A minibinder against a Sphingomonas VapC family toxin

The binder covers a mostly helical surface of its target, a VapC family toxin from a type II toxin-antitoxin system of Sphingomonas. Aromatic and small nonpolar side chains make up much of this surface, alongside acidic residues and a stretch rich in arginine and lysine.

Target sequence: MRILLDTHFLIWLATDDQVLSRAEQRLLKAADTTILLSTISIWELRVKEAAQARRGKTEPALLAGDAITFARLNELPILAPHVDDYAAPLVPPITHTDPFDEMLLVHAQQLGAKLLTRDDRLSGHALAASPV

Starting binder, 85 residues: NDDDDFEKEMYKVVNKISDMALKIAEEHVDEGEEAIMKGAVEIMSEVQKEYPELSGYEIGVLAPFTLHMLEAKFAAAKAAKAAAQ

The two are predicted to dock like this:
Amino acid sequence: MRILLDTHFLIWLATDDQVLSRAEQRLLKAADTTILLSTISIWELRVKEAAQARRGKTEPALLAGDAITFARLNELPILAPHVDDYAAPLVPPITHTDPFDEMLLVHAQQLGAKLLTRDDRLSGHALAASPV
Amino acid sequence: NDDDDFEKEMYKVVNKISDMALKIAEEHVDEGEEAIMKGAVEIMSEVQKEYPELSGYEIGVLAPFTLHMLEAKFAAAKAAKAAAQ
Repeated sequence: MRILLDTHFLIWLATDDQVLSRAEQRLLKAADTTILLSTISIWELRVKEAAQARRGKTEPALLAGDAITFARLNELPILAPHVDDYAAPLVPPITHTDPFDEMLLVHAQQLGAKLLTRDDRLSGHALAASPV
Repeated sequence: NDDDDFEKEMYKVVNKISDMALKIAEEHVDEGEEAIMKGAVEIMSEVQKEYPELSGYEIGVLAPFTLHMLEAKFAAAKAAKAAAQ
């Protein structure tokens, strides 16, 4: 099974995997699971970094550079969507407007993957994985 | 947590960028790549007017992201127009 991580799961996997449920850990550790990362999540991390820097606070939970290092050390591919991926409509369509979630779903669809997410608005969506 | 408040503000900016990109792409779908670059400049100008507190670092992260989002919205708009014909 091909699993694209949403940005929260990337953060949790790289920093504190005890946040993951037993079902989520079982999915990600399964021998037939291929874990994929998106450059969309790297951009989301950079947005978070920029917001944190304006506040003068310490670093966010995961820096974009640390996410890239984590992926390299664990042999997790970081893949970029192609602009033409957005030409194909989502099947099924979604109604919410979160740009990062929309781009991640488009990327998952083109990769033949499911997006691992806890977003309740995506519960039951064919492109979403929410293991129980 | 204080991080959630700044993240929520930043997601409002990202949502505004996405909404403007969609509108520009739909209105200018038949125009070439120059419309994408002009759209990116227009979006970033409006964002800076509405959110004058954004730092240069935040602008530097948002500008390339705005360009990608415009390219994505133009690709989707072109495909939707072709499918309707």

The binder meets the target mainly through its first and third helices. All structures and outcomes here are predictions about the interface, untested by experiment. Each mutant is made from the working design, meaning the best binder so far.

Scoring of alanine 75 to valine places its predicted binding above that of the starting design. On the binder's third helix, Ala75 only grazes target Val83 and Ala87, whereas valine rests against both and also reaches Asp84 and Tyr86. The branched side chain probably fills space that a methyl group leaves open. Although binder His68 loses its hydrogen bond to target Tyr86, this mutant becomes the working design.

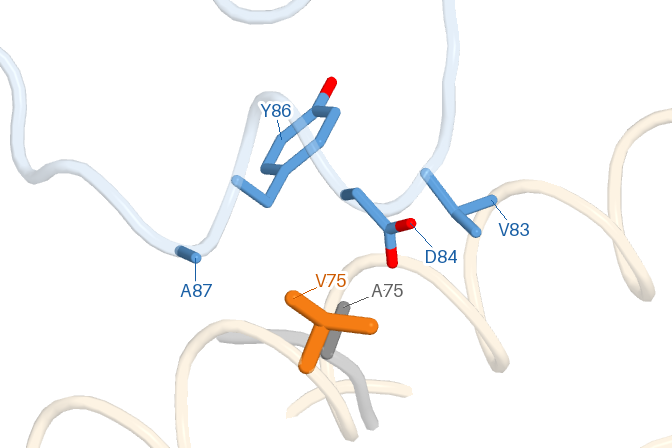
Alanine 75 to valine beside target Val83, Asp84, Tyr86 and Ala87, with the old side chain gray, the new one orange and target residues blue. Only one of the repeated predictions is pictured each time, with dashes for its possible hydrogen bonds; the text follows the consensus of the predictions, so the two can differ.

With leucine 54 to glutamate and alanine 79 to leucine, the binder is predicted to be far looser than the working design. Beforehand, Leu54 in a binder loop brushes target Arg54, and Ala79 on the third helix sits against target Ala87. The mutant cannot be placed reliably on the target and is dropped. Leucine may be too bulky at position 79, but either substitution could be responsible.

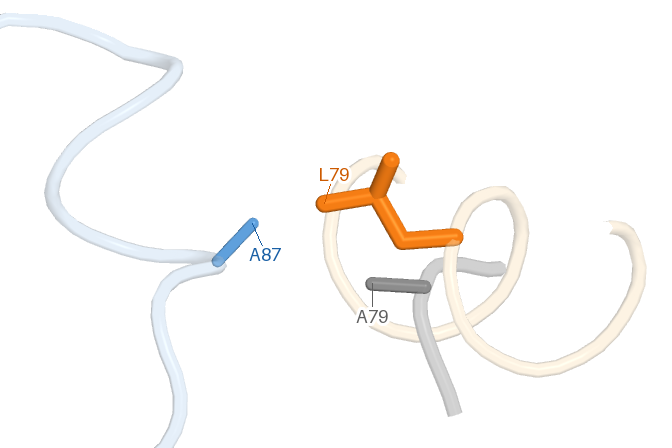
Alanine 79 to leucine beside target Ala87.

Predicted binding after tyrosine 57 to isoleucine is essentially unchanged. The third-helix tyrosine lies against target Ala50 and Ala53, while isoleucine keeps only Ala50, and some first-helix contacts shift. The ring's reach to Ala53 seems to add little. The working design retains tyrosine.

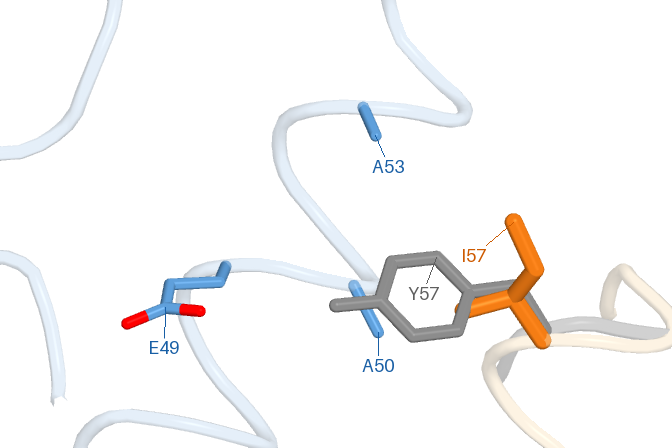
Tyrosine 57 to isoleucine near target Glu49, Ala50 and Ala53.

Modelling puts tyrosine 57 to glutamate level with the working design. Glutamate also keeps target Ala50 and gives up Ala53, and binder Glu9 loses its salt bridge to target Arg54. Aromatic, aliphatic and acidic side chains fare alike here, suggesting a partly exposed position. The substitution is not kept.

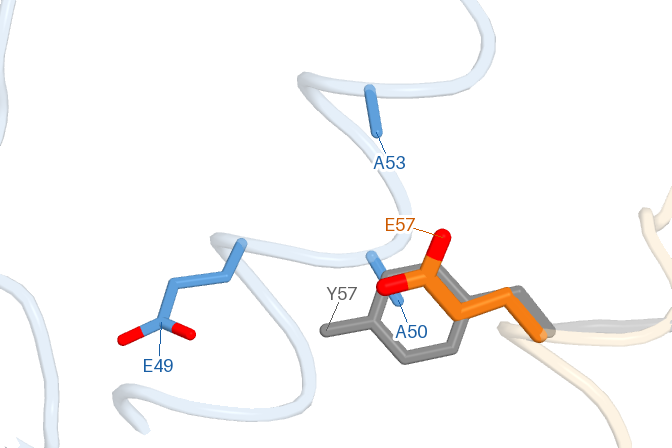
Tyrosine 57 to glutamate near target Glu49, Ala50 and Ala53.

The mutant with tyrosine 11 to leucine and valine 61 to histidine is expected to bind far more loosely than the working design. Tyr11, on the binder's first helix, hydrogen bonds to target Glu44 and lies against Phe100, while Val61 on the third helix meets target Arg46 and Val47. The mutant yields no trustworthy complex and is discarded. Leucine cannot supply that hydrogen bond, and histidine may crowd a site suited to valine, but their effects are not separated.

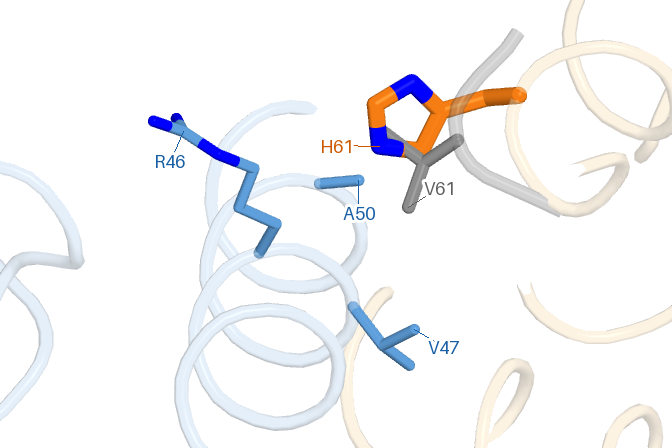
Valine 61 to histidine, overlaid on the earlier design's pose, with target Arg46, Val47 and Ala50.

Computed binding after histidine 68 to phenylalanine is improved. On the third helix, histidine touches target Trp43 and Val83; phenylalanine keeps both and adds Pro81, His82 and Met103. A larger, nonpolar ring appears to suit this mostly hydrophobic pocket, even though binder Phe65 loses contact with target Phe100. Phe68 joins Val75 in the working design.

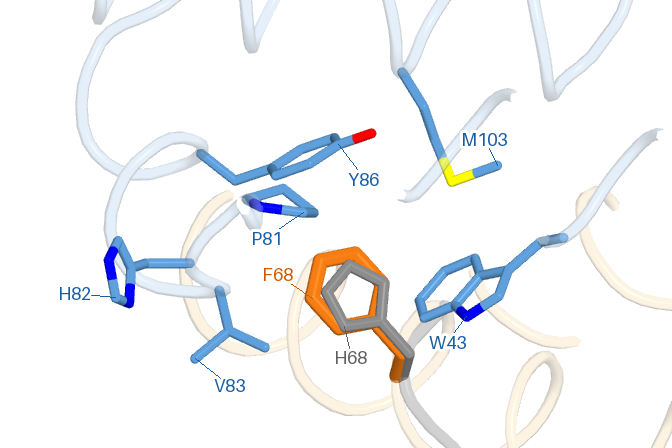
Histidine 68 to phenylalanine among target Trp43, Pro81, His82, Val83, Tyr86 and Met103.

The prediction for phenylalanine 65 to valine with glutamate 71 to phenylalanine falls far below the working design. Both sit on the third helix. Binder Phe65 contacts target Trp43 and Met103, whereas valine contacts Trp43 and Phe100; position 71 meets target Val83 either way. Among other shifts, binder Phe68 leaves target Trp43 and picks up Tyr86. Removing the ring at 65 may unsettle this aromatic cluster, though position 71 could share the blame. Neither substitution is kept.

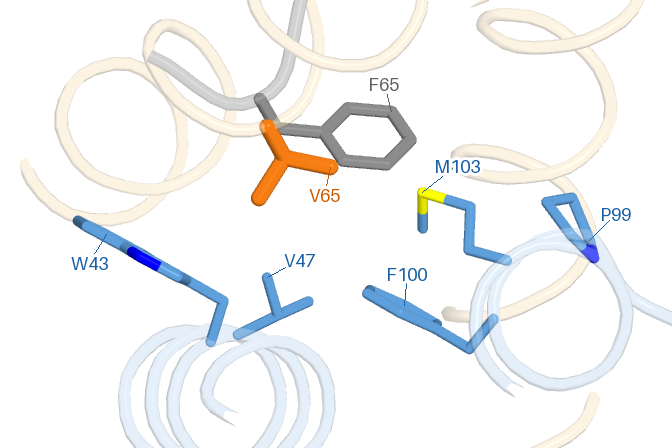
Phenylalanine 65 to valine among target Trp43, Val47, Pro99, Phe100 and Met103.

With asparagine 15 to serine, expected binding is on par with the working design. The first-helix asparagine rests on target Pro99, which the shorter serine hardly reaches. That contact appears dispensable, but with nothing gained, asparagine stays.

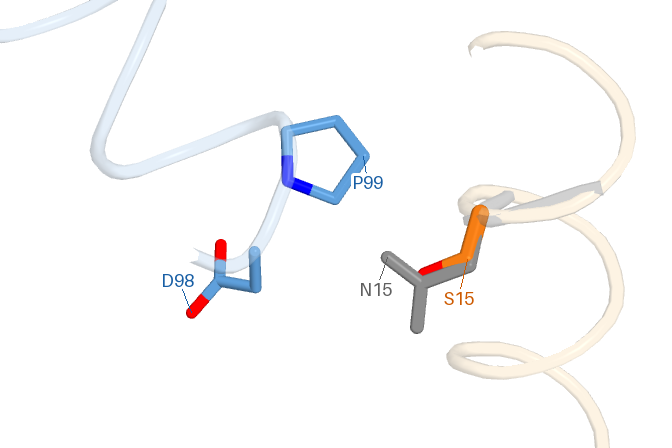
Asparagine 15 to serine near target Asp98 and Pro99.

After phenylalanine 6 to histidine and glutamate 71 to glutamine, modelled binding is about the same. On the first helix, histidine keeps the old ring's contacts with target Ala51, Arg54 and Arg55 and adds hydrogen bonds to both arginines. Binder Gln71 touches target Val83 as glutamate does. The new hydrogen bonds may merely replace ones made with water, and the pair is set aside.

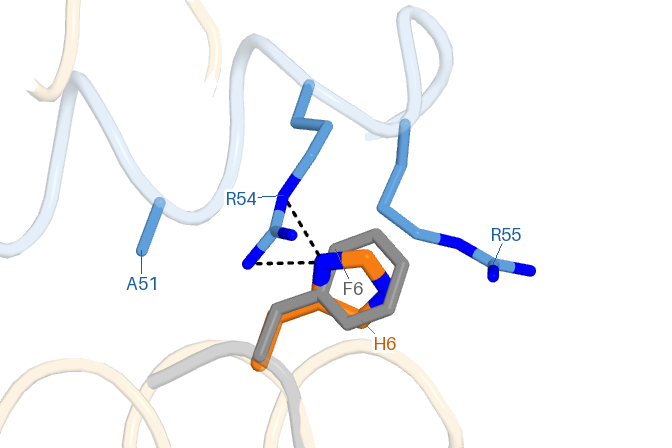
Phenylalanine 6 to histidine beside target Ala51, Arg54 and Arg55.

Scoring of lysine 16 to leucine predicts a binder level with the working design. Neither side chain makes lasting contact with the target from this first-helix position, which fits the result. Lysine remains.

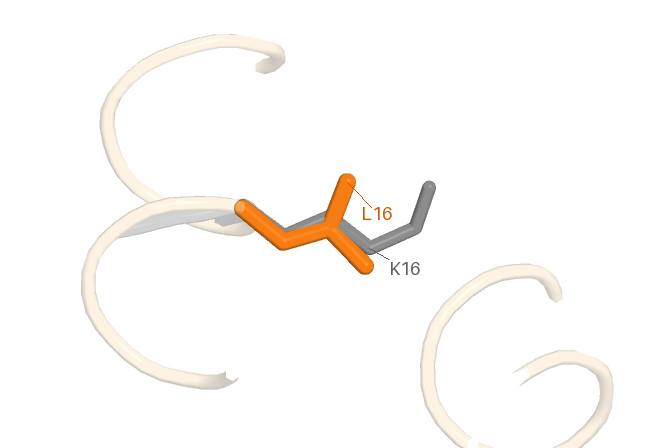
Lysine 16 to leucine, with no target residue close enough to draw.

The leucine 22 to lysine mutant is predicted to bind about as tightly as the working design. This first-helix position also has no consistent target partner before or after. Contacts shift elsewhere, with binder Phe65 trading target Trp43 for Phe100, to no evident net effect. Leucine is retained.

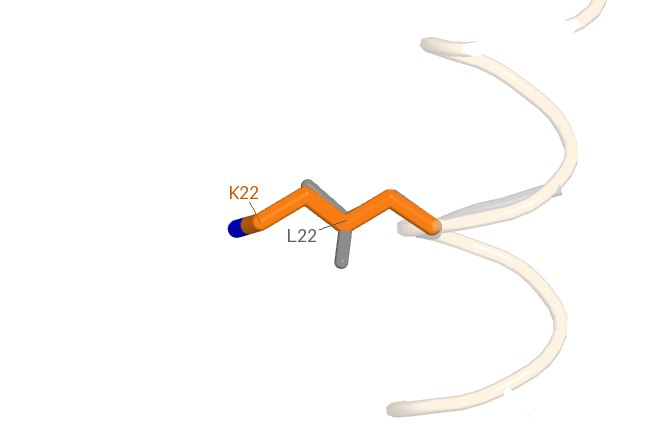
Leucine 22 to lysine, with no target residue near enough to show.

Predicted binding after tyrosine 57 to glutamate, now alongside binder Phe68, is again about unchanged. The contact with target Ala50 survives and the one with Ala53 goes, so the tolerance at this position holds in both backgrounds. Tyrosine stays.

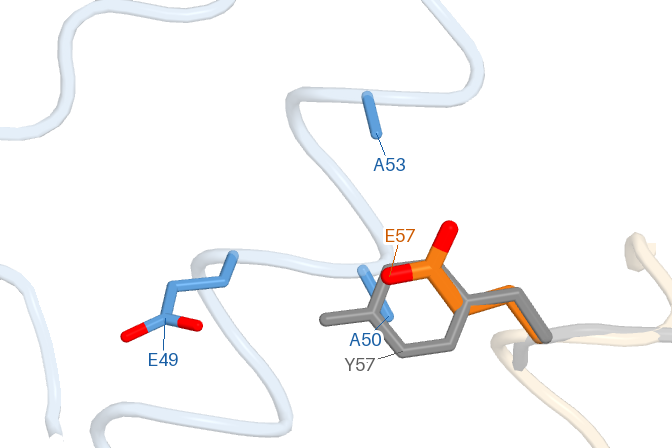
Tyrosine 57 to glutamate beside target Glu49, Ala50 and Ala53.

Modelling places valine 75 to alanine below the working design. Alanine still touches target Val83 and Ala87 but loses Asp84 and Tyr86. Nearby, binder Ala72 parts from target Val83, and binder Ala76 from target Tyr86. This reversal supports the idea that valine helps seat the surrounding stretch of helix, and Val75 is kept.

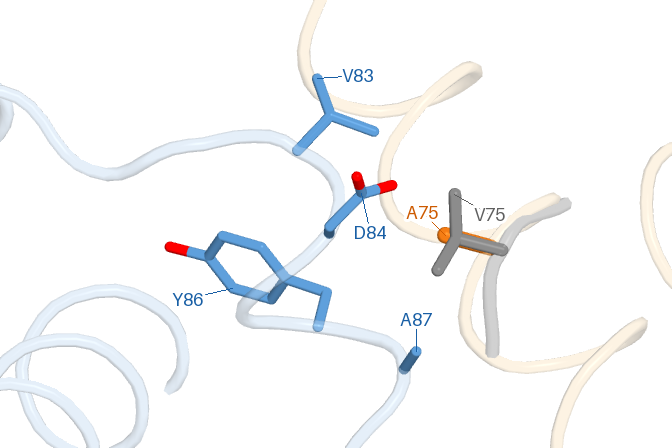
Valine 75 to alanine beside target Val83, Asp84, Tyr86 and Ala87.

With aspartate 3 to glutamine, the computed affinity is on par with the working design. In the binder's opening loop, a salt bridge to target Arg55 gives way to contact with target Gln52. An ion pair so near the chain's end is probably mobile and worth little. The substitution is not adopted.

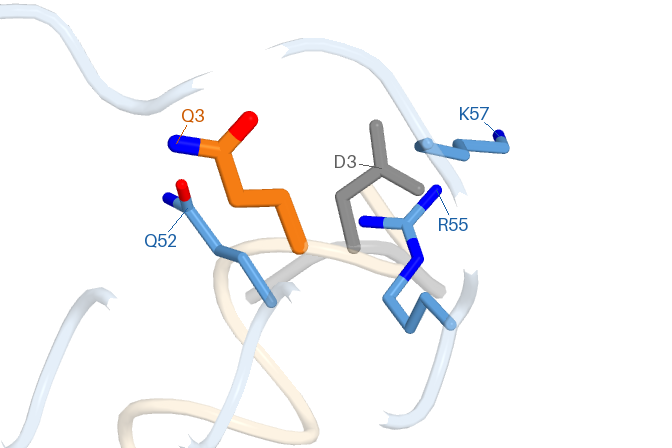
Aspartate 3 to glutamine near target Gln52, Arg55 and Lys57.

Binding after phenylalanine 6 to glutamate is predicted to stay much the same. The ring lies against target Ala51, Arg54 and Arg55, whereas glutamate forms salt bridges with both arginines and stays against Arg55. Charge pairing plausibly makes up for lost nonpolar contact. The working design keeps Phe6.

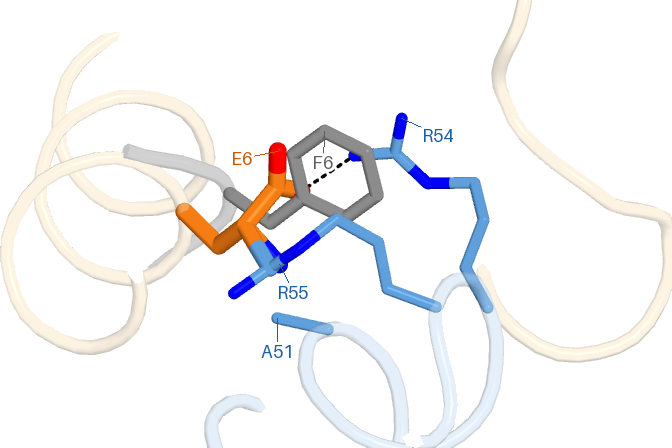
Phenylalanine 6 to glutamate beside target Ala51, Arg54 and Arg55.

The prediction for tyrosine 11 to aspartate ranks below the working design. Tyrosine hydrogen bonds to target Glu44 and lies against both it and Phe100, while aspartate finds no stable partner. Binder Met10 also loses target Ala51. Aspartate is probably too short to stand in for the ring, and target Glu44 may repel it. Tyr11 stays.

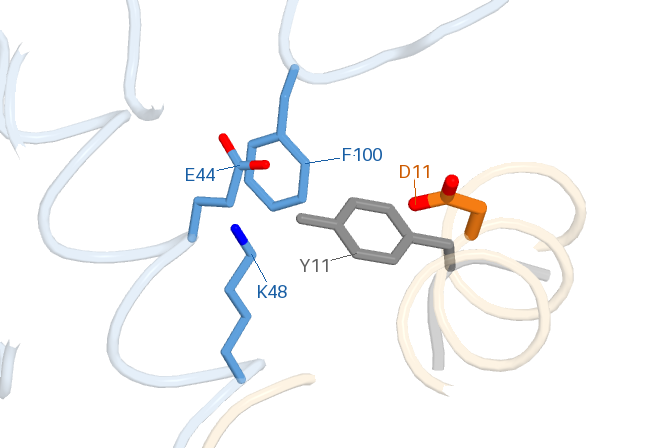
Tyrosine 11 to aspartate near target Glu44, Lys48 and Phe100.

The methionine 69 to leucine mutant is expected to match the working design in binding. Both side chains reach target Met103 from the third helix, suggesting that either medium-sized nonpolar residue serves. Methionine is retained.

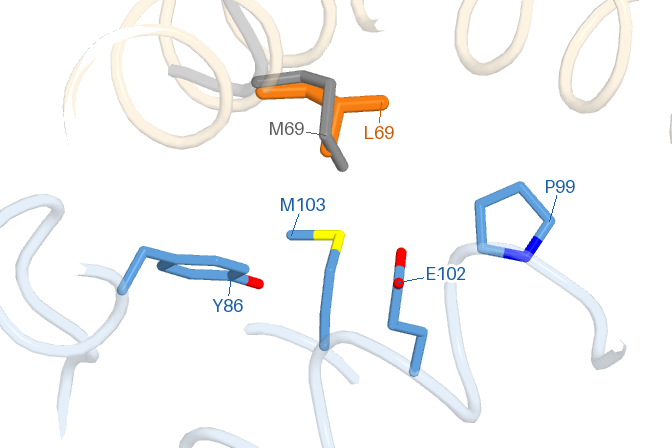
Methionine 69 to leucine near target Tyr86, Pro99, Glu102 and Met103.

Modelled binding after aspartate 5 to proline and valine 14 to threonine is improved. Position 5, at the start of the first helix, has no persistent target contact in either form. Binder Val14 touches target Pro99 and Phe100, while threonine keeps only Phe100. Binder Phe65 now reaches both of those residues and binder Glu7 hydrogen bonds to target Gln52, although binder Asn15 and Val61 lose target Pro99 and Arg46 respectively. Proline may steady the start of the helix, or threonine may let Phe65 settle closer, but neither is tested alone. Both are carried forward.

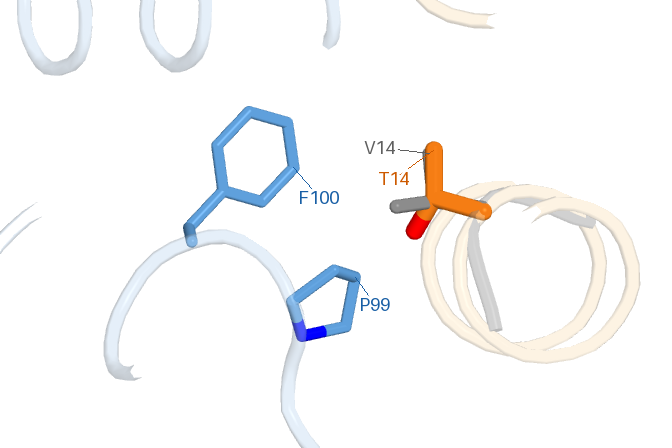
Valine 14 to threonine beside target Pro99 and Phe100.

This mutant is the best design overall, differing from the start by Pro5, Thr14, Phe68 and Val75. Its predicted binding is far better than that of the starting design, and its interface is modelled with confidence.

Final binder: NDDDPFEKEMYKVTNKISDMALKIAEEHVDEGEEAIMKGAVEIMSEVQKEYPELSGYEIGVLAPFTLFMLEAKFVAAKAAKAAAQ

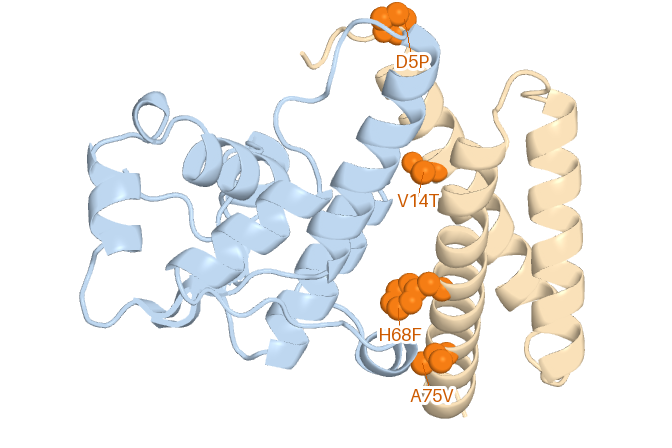
The whole final complex, with the target pale blue, the binder pale orange and the side chains that differ from the start as orange spheres.

Against this target, the predictions favor a third helix that fills the nonpolar surface closely. They prefer phenylalanine to histidine at binder position 68, against target Trp43, Pro81, His82, Val83 and Met103, and valine to alanine at 75, against target Val83, Asp84, Tyr86 and Ala87. On the first helix they favor tyrosine at 11, offering a hydrogen bond to target Glu44 and a ring to Phe100. Binder Pro5 and Thr14 are supported only as a pair.

Aspartate at binder position 11 is disfavored. Shrinking binder Phe65 or enlarging Val61 or Ala79 also looks risky, though each was tried only alongside another substitution. Binder positions 3, 6, 15, 16, 22, 57 and 69 tolerate the replacements tried, and extra hydrogen bonds or salt bridges to target Arg54 and Arg55 bring no predicted gain.